# An antibody Fv against a thiol-disulfide isomerase

The starting design was an antibody Fv lying across a mostly helical face of a thiol-disulfide isomerase from the FCB group of bacteria. All structures and outcomes here came from a structural model and remain unverified predictions.

Target sequence: MVLFFSVSLLGCKSTSDNLSWKENLDEALKTAQLENKTVLVNFTGSDWCIWCKRLNEEVFSKPEFAEYAEKNLVLVKIDFPREKEQTQETKFYNQQLAAQYKIEGYPTIVLLRKDGSQLGVTGYQEGGATSYVQHLQSFK

Starting heavy and light chains: VH: EVKLVESGGGLVKPGGSLKLSCAASGFTVDDYFMSWVRQSPEKRLEWVAEVYPNGGTTYYPDTVTGRFTISRDNAKNILYLEMSSLRSEDTAMYYCTRDRTIVVSERGFAYWGQGTLVTVSA VL: DILLTQSPASLSASVGETVTITCRASENIFKYFAWYQQKQGKSPQLLVYNADSLEEGVPSRFSGSGSDTQFSLKINTLQPEDFGTYYCQHFYGFRTTFGGGTKLEIK

The predicted pose of the binder on its target:
């Protein structure tokens, strides 16, 4: 009697659970220089921003984004929560970055070259992770 | 070699206006934190304006807010300080400065010009 | 604004001595802090950034220390070229300020 194989599901955990989101852009730029990668800075409101949550659910949590990011990006999350605690030092650090990049709304995604120069600025886009990766790649 | 050269200082009456220039070479002015710092006759240093990289936000102390404006001309690679409603206490040597780095940590004013003198006197 | 109070306001010392200059912040500024030296007739020069890191080209006889509200600049084995005025500065918050200065004079 042949033919009942158990399909062991690959882990139900998204590969995005293994992505490393740094909280320090200065460290991320050093990593990007060493690894010859682009820096993606996610200015977000993790516990209140509806469009930030949608971007995370529809793109950042997906395997297609995780695969692209692992090879090509250093990821930075700059969070402006309303209920989560942050140290005063983290709050000031994040506020300085918002001032530097003139952040006016959330989510805002800033792409930087490894030397810190700005490739582009974008935000939430419909169409899911594969489409979003193509969108990110359109910034030269 | 990084160079900063200030110009535009001079004698002006109270209530008057001046526009200072800082010609920069060896770097792109938009890439760095840039500031104006003044030194009074009593040798006190006071930061009076800053602009963040990438056409970023500007900041001022209360002593000059509403009277001073920092700006850049990226095509000419020049930093400006427009000063209006000048007072005798604005008399100082005005320095243009560039930060040592483009990162928000590890800051310090590593490059200074020679300064340009502004005298506000009746 | 955050007030930086330098001590002493002036100091006399001989070549070869070791001196310490202090700067106190009115609020916690962590390590967002720098030291400058200004010689007579010259622009200020950055000595120390991030409270305890020496700027390129600064002699190793200079050292910075401290964090939060208390900061020091130590100059070991004073040289003739070290006499001048020293300023502290902070970069915490969006309005940076300088201390009032410490004049270091030859005895």
């Amino acid at each position: 009697m042949v033919l009942f194989f158990s399909v062991s599901l690959l882990g139900c955990k998204s590969t995005s659970d293994n992505l490393s989101w740094k909280e320090n852009l200065d460290e991320a730029l050093k990593t990007a220089q060493l690894e010859n990668k682009t820096v993606l800075v996610n200015f977000t409101g993790s516990d209140w921003c509806i469009w930030c949550k949608r971007l995370n659910e529809e793109v950042f949590s997906k395997p297609e984004f995780a695969e692209y990011a692992e090879k090509n990006l250093v990821l930075v999350k700059i969070d402006f929560p309303r209920e989560k605690e942050q140290t005063q030092e983290t709050k000031f650090y994040n506020q300085q970055l918002a001032a530097q990049y003139k952040i006016e709304g959330y989510p805002t995604i800033v792409l930087l070259r490894k030397d810190g120069s700005q490739l582009g600025v974008t935000g939430y886009q419909e169409g899911g992770a594969t489409s979003y990766v193509q969108h990110l790649q359109s910034f030269k | 070699e990084v160079k900063l050269v200030e110009s535009g200082g001079g004698l002006v009456k109270p209530g008057g206006s001046l526009k200072l220039s800082c010609a920069a070479s060896g770097f792109t002015v938009d890439d760095y934190f840039m500031s104006w710092v003044r030194q009074s006759p009593e040798k006190r240093l006071e930061w009076v304006a800053e602009v963040y990289p990438n056409g970023g936000t500007t900041y001022y102390p209360d002593t000059v807010t509403g009277r001073f404006t920092i700006s850049r001309d990226n095509a000419k690679n020049i930093l400006y300080l427009e000063m209006s409603s000048l007072r005798s206490e604005d008399t100082a040597m005005y320095y243009c400065t560039r930060d040592r780095t483009i990162v928000v940590s590890e800051r310090g004013f590593a490059y200074w010009g020679q300064g340009t003198l502004v005298t506000v006197s009746a | 604004d955050i007030l930086l109070t330098q001590s002493p306001a002036s100091l006399s010392a001989s070549v070869g001595e070791t001196v310490t200059i202090t700067c106190r912040a009115s609020e916690n500024i962590f390590k967002y802090f720098a030291w400058y030296q200004q010689k007579q007739g010259k622009s200020p020069q950055l000595l120390v950034y991030n409270a305890d890191s020496l700027e390129e080209g600064v002699p190793s006889r200079f050292s910075g220390s401290g964090s939060d509200t208390q900061f020091s600049l130590k100059i070991n084995t004073l040289q003739p070229e070290d006499f001048g005025t020293y300023y502290c500065q902070h970069f915490y918050g969006f309005r940076t300020t300088f201390g009032g200065g410490t004049k270091l004079e030859i005895k």

Numbering runs sequentially along each chain, without an antibody scheme. Light F30, Y32, Y92 and F94 lined the target helix from E89 to Q96. CDR-H2 sat farther along, at target Q96 to K102, while CDR-H3 reached target D26, Y93, Q96, L97 and G116. Each trial was compared with the parent, the best design up to that point.

## The light-chain aromatics and CDR-H3

In trial 1, light F30→N + light F94→W produced a large loss in predicted binding. Light F30 had rested against target E89, and light F94 against target F92, Q95 and Q96. The variant could not be placed reliably, so neither the smaller polar group nor the bulkier ring could be singled out.

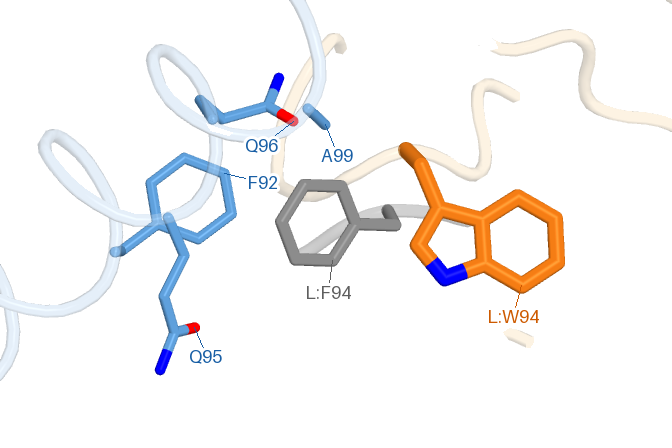
Light F94→W near target F92, Q95, Q96 and A99, with the old side chain gray, the new one orange and target residues blue. Each close-up shows one of several predicted models, with close polar atoms joined by dashes; the discussion ignores those that don't recur across predictions.

Following heavy S105→L + light Y92→W in trial 2, the target was predicted to be bound better than by the parent. Leucine traded the serine's hydrogen bond to target D26 for packing against D26 and Y93. Tryptophan kept the contact with target F92 and extended to Q88 and E89, although light Y32 lost touch with E89. Either replacement may have helped by burying more surface, and both were carried forward.

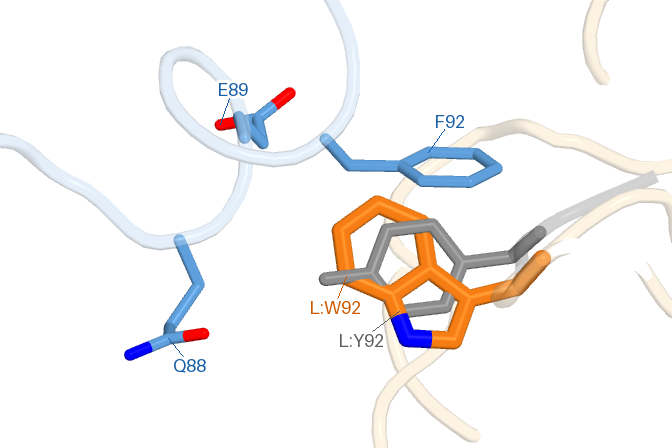
Light Y92→W beside target Q88, E89 and F92.

## Around target Q96 and Q100

Trial 3, heavy F33→H + light F91→I, was expected to lower affinity sharply. Histidine only grazed target Q100, as phenylalanine had, and light 91 lost its faint contact with target F92. These small differences did not explain the result, though either ring may have supported neighbouring loops.

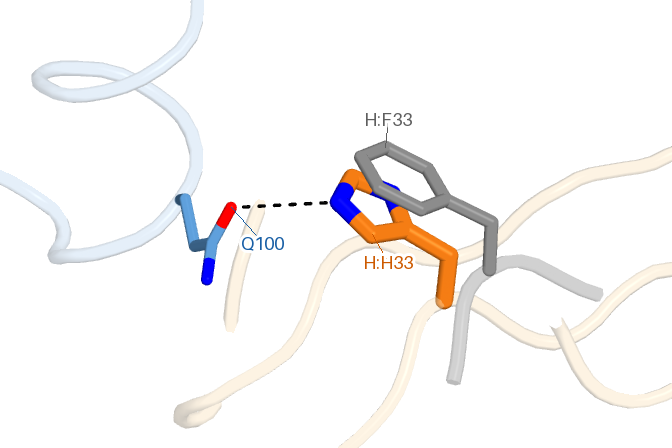
Heavy F33→H near target Q100.

The computed verdict on heavy Y52→L in trial 4 was reduced binding. In the parent, this CDR-H2 tyrosine hydrogen-bonded to target Q96 and lay against Q96, A99 and Q100. Leucine, shorter and lacking a hydroxyl, reached only A99 and Q100. Light Y32 regained target E89, but that apparently did not make up for losing Q96.

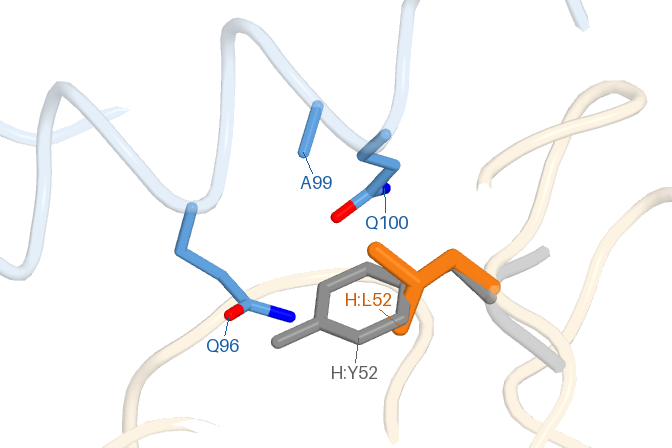
Heavy Y52→L among target Q96, A99 and Q100.

The light F94→I variant of trial 5 was judged far worse than the parent in modelled binding. The CDR-L3 phenylalanine had spanned target F92, Q95 and Q96, whereas isoleucine merely brushed Q96. Hydrophobicity alone therefore seemed insufficient without the ring's reach and flat face.

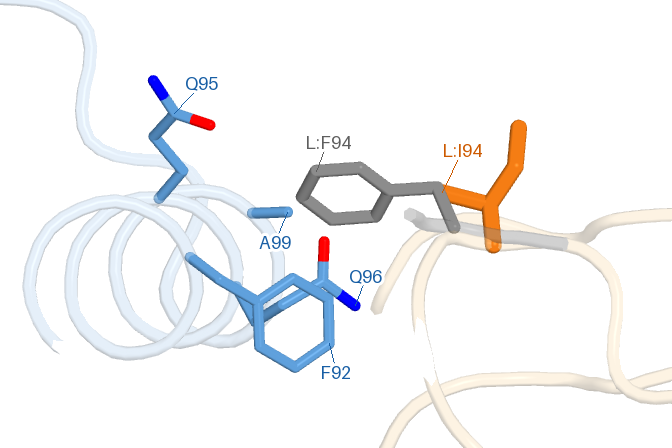
Light F94→I facing target F92, Q95 and Q96.

## CDR-H3 and CDR-L3

Introduced in trial 6, heavy L105→M + light F94→M produced a loss in predicted binding. Heavy M105 kept leucine's contacts with target D26 and Y93. Light M94 held target Q95 and Q96 but not F92, while heavy Y59 picked up target A99. The missing ring contact was a plausible cause, though the replacements were not separated.

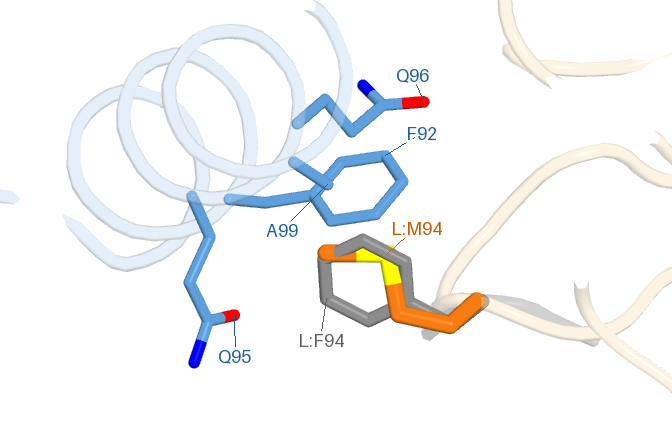
Light F94→M facing target F92, Q95 and Q96.

After heavy V103→T in trial 7, the target was expected to be bound about as well as by the parent. Threonine, similar in shape to valine, still leaned on target D26 and added a hydrogen bond to it. Heavy T57 and Y59 also settled against target A99. The new bond may only have repaid the cost of taking polar groups out of water, and valine stayed.

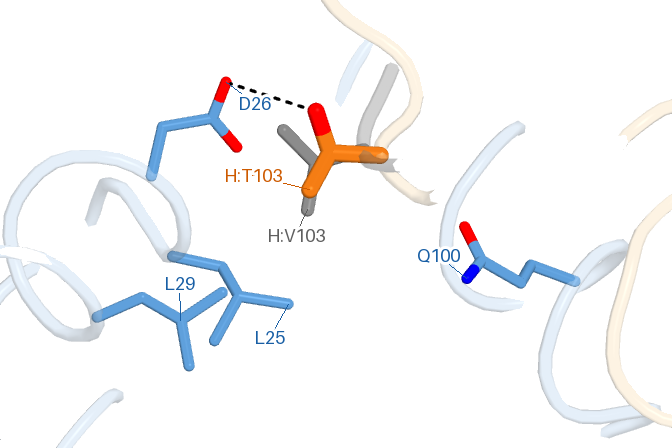
Heavy V103→T near target L25, D26 and L29.

Light F94→H, trial 8, was expected to weaken affinity greatly. Histidine hydrogen-bonded to target Q96 but gave up the packing against F92, Q95 and Q96. Heavy T57 gained contact with target A99, and light Y32 with target E89. A smaller, polar ring appeared to be a poor substitute for phenylalanine's nonpolar surface.

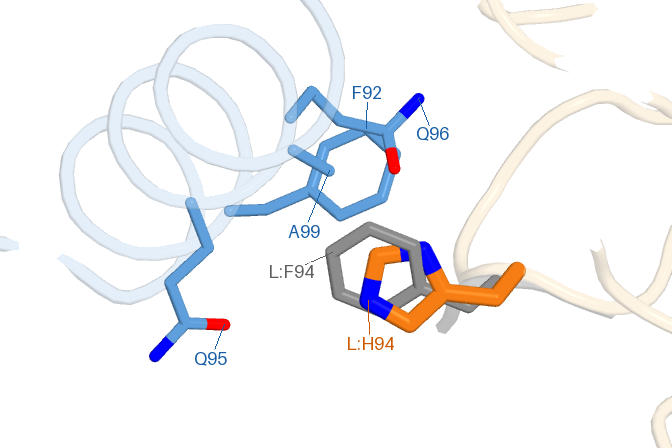
Light F94→H beside target F92, Q95 and Q96.

For heavy G56→Y + light F94→N in trial 9, the predicted verdict was greatly reduced binding. Heavy G56 had skimmed target A99, Q100 and K102, and the variant gave no dependable arrangement on the target. Tyrosine may have crowded CDR-H2, but removal of the light F94 ring could have been enough.

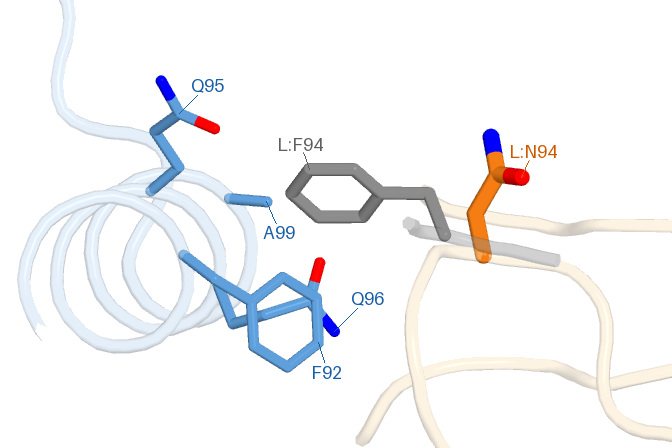
Light F94→N with target F92, Q95 and Q96.

## The heavy loops and neighbouring CDR-L3

Trial 10, heavy Y52→L + heavy I102→V, was judged worse in computed binding. Leucine again lost target Q96. Valine kept the backbone hydrogen bond to target Q100 but, one carbon shorter, no longer reached G116. Light F94 slipped off target F92, and light Y32 gained target E89. Since heavy Y52→L had fared similarly alone, the valine's effect remained unclear.

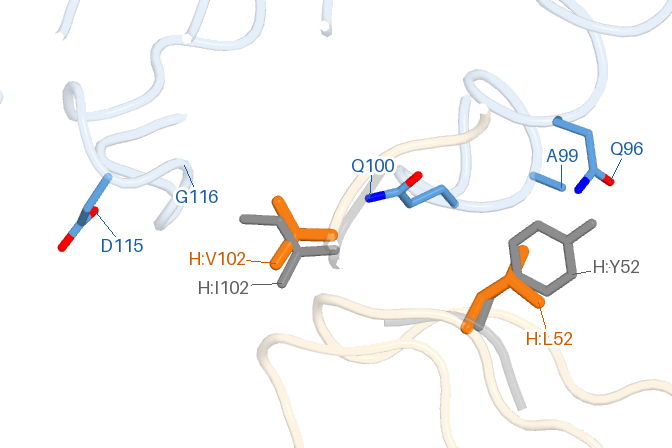
Heavy Y52→L + heavy I102→V with target Q96, A99, Q100 and G116.

In trial 11, heavy P53→Q + heavy L105→K produced a steep loss in predicted binding. Glutamine added hydrogen bonds to target Q100 and Y101 where proline had only packed on Q100. Lysine kept target Y93 but left D26 and formed a salt bridge with E89. Meanwhile heavy G55 lost its bond to target K102, heavy V104 exchanged target L97 for F92, and heavy E106 approached the like-charged target D26. That repulsion and the shifted loops may have outweighed the new bonds.

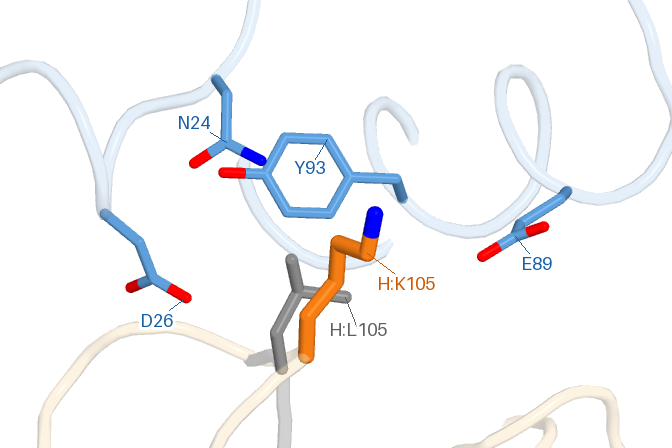
Heavy L105→K among target D26, E89 and Y93.

With light W92→I in trial 12, the target was predicted to be bound far worse than by the parent. Tryptophan had covered target Q88, E89 and F92, and without it the model found no trustworthy placement. Since tyrosine had also supported a complex, the position seemed to need a broad aromatic ring.

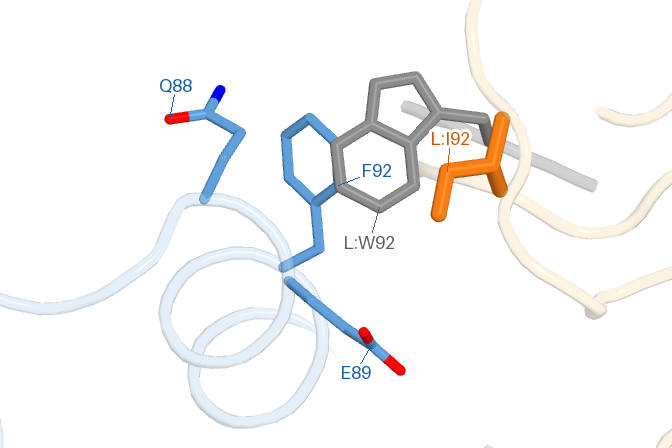
Light W92→I next to target Q88, E89 and F92.

## CDR-H1, CDR-H2 and CDR-L3

Heavy D31→S + heavy F33→W, trial 13, was expected to raise affinity. Neither residue at heavy 31 touched the target consistently. The larger ring at heavy 33 turned a glancing contact with target Q100 into packing, and heavy N54 gained a hydrogen bond to that residue's backbone. Better filling beside Q100 was a likely reason, though removing the aspartate's charge could also have mattered. Both replacements entered the parent.

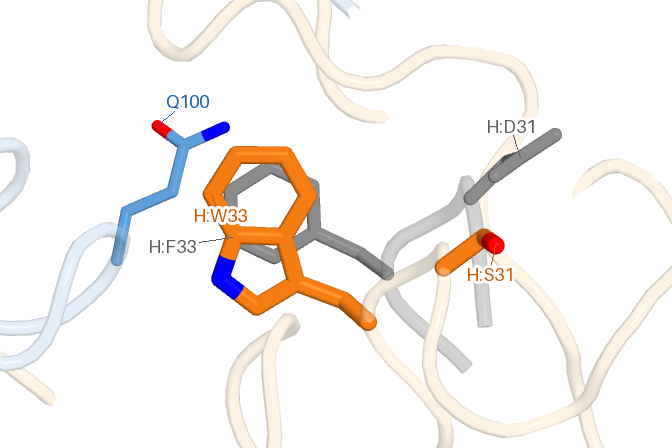
Heavy F33→W + heavy D31→S near target Q100.

The modelled verdict on heavy T57→N + light F94→N in trial 14 was reduced binding. Heavy 57 touched target A99 only lightly before and after. Light N94 kept just a trace of contact with target Q96, leaving F92 and Q95. The hydrogen bond to Q96 from light Y32 disappeared as one from heavy Y52 returned. The outcome fitted earlier losses at light 94 without isolating that position.

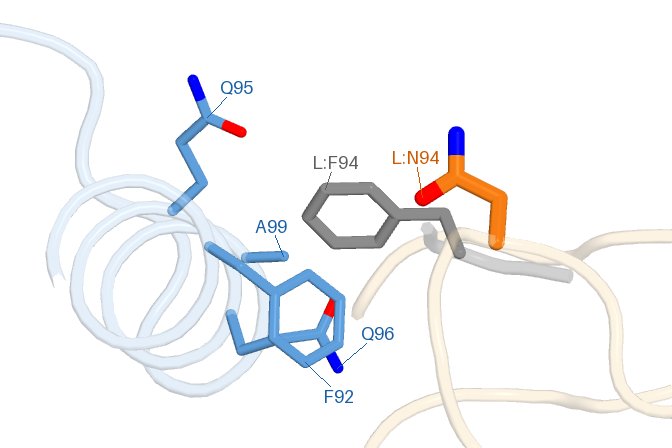
Light F94→N facing target F92, Q95 and Q96.

The light R95→T variant of trial 15 was judged better in predicted binding and became the parent. Neither side chain made lasting contact with the target, so the effect was presumably indirect. Heavy Y52 regained its hydrogen bond to target Q96, heavy N54 moved its bond from the backbone of target Q100 to the side chain, and heavy G55 bonded to that backbone. Heavy W33 stopped packing against target Q100, and heavy I102 left target G116. Removing a long, charged side chain may have let the loops settle differently.

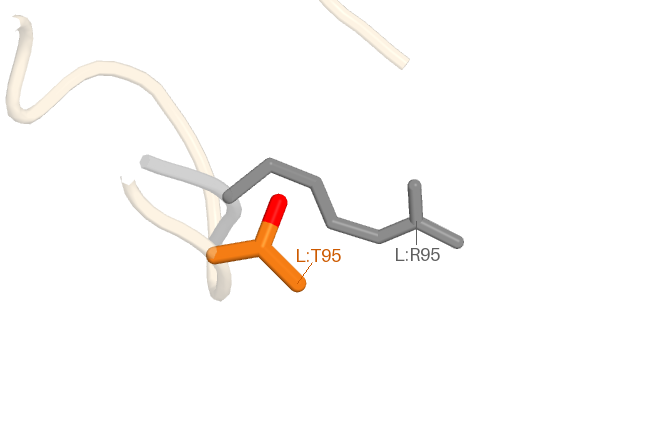
Light R95→T, with no target residue near enough to be drawn.

## CDR-L1 and its partners

Made in trial 16, light Y32→W + light F94→S produced a large loss in predicted binding. Tryptophan added target Y93 to the existing F92 contact, but serine lost target Q95 and Q96. Heavy N54 and G55 lost their bonds to target Q100, despite gains elsewhere that included a salt bridge from heavy E106 to target K30. Removal of the light F94 ring could have masked any benefit from tryptophan.

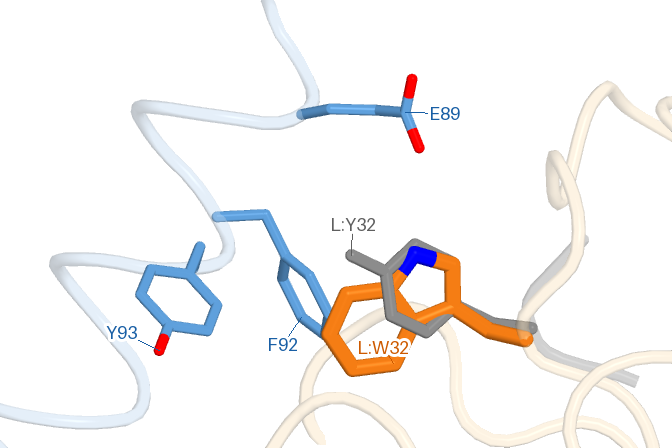
Light Y32→W near target E89, F92 and Y93.

Following heavy Y52→L + light F30→W in trial 17, the target was expected to be bound much worse than by the parent. Tryptophan kept the packing against target Q88 and E89 and hydrogen-bonded to E89, as did light Y32. Leucine once more gave up target Q96, and heavy N54 lost its bond to target Q100. The drop exceeded that for leucine alone, but the parent had changed, so the tryptophan could not be blamed with confidence.

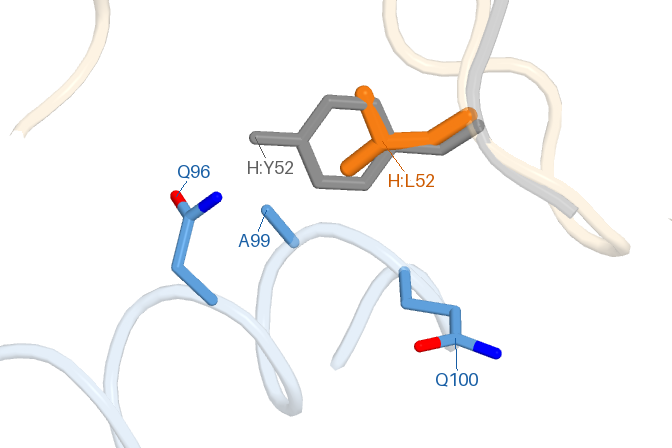
Heavy Y52→L beside target Q96, A99 and Q100.

## The whole interface

The best design came from trial 15. It carried heavy D31→S + heavy F33→W + heavy S105→L + light Y92→W + light R95→T. Its predicted binding was far better than the start's, and its interface was modelled confidently.

Final sequences: VH: EVKLVESGGGLVKPGGSLKLSCAASGFTVDSYWMSWVRQSPEKRLEWVAEVYPNGGTTYYPDTVTGRFTISRDNAKNILYLEMSSLRSEDTAMYYCTRDRTIVVLERGFAYWGQGTLVTVSA VL: DILLTQSPASLSASVGETVTITCRASENIFKYFAWYQQKQGKSPQLLVYNADSLEEGVPSRFSGSGSDTQFSLKINTLQPEDFGTYYCQHFWGFTTTFGGGTKLEIK

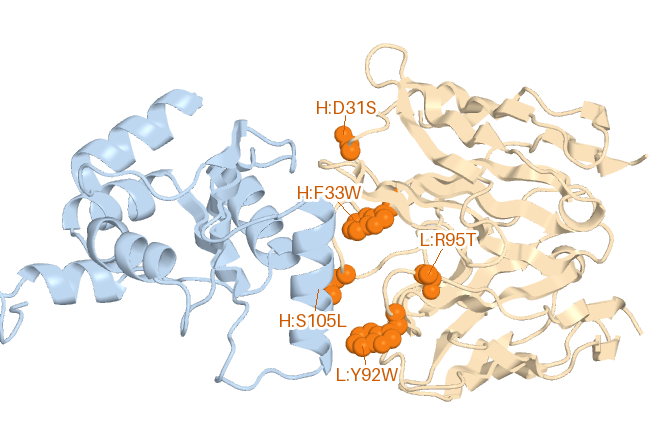
The final complex, with the target pale blue, the binder pale orange and side chains differing from the start as orange spheres.

The predictions favored aromatic coverage of the target helix from Q88 to Q100. The clearest preferences were a large ring at light 92 over target Q88, E89 and F92, phenylalanine at light 94 against target Q95 and Q96, and tyrosine at heavy 52 to pack against and hydrogen-bond with target Q96. Heavy N54, G55 and T57 supplied hydrogen bonds along target A99 to K102, and nonpolar heavy 102 to 105 covered target L25, D26, L29, Y93 and L97. Threonine was favored over arginine at light 95, while tryptophan at heavy 33 and leucine at heavy 105 had support only from paired replacements.

The predictions argued against aliphatic replacements at heavy 52, light 92 and light 94, and against trading the light 94 ring for a polar group. Added hydrogen bonds or salt bridges did not rescue any variant that gave up this packing.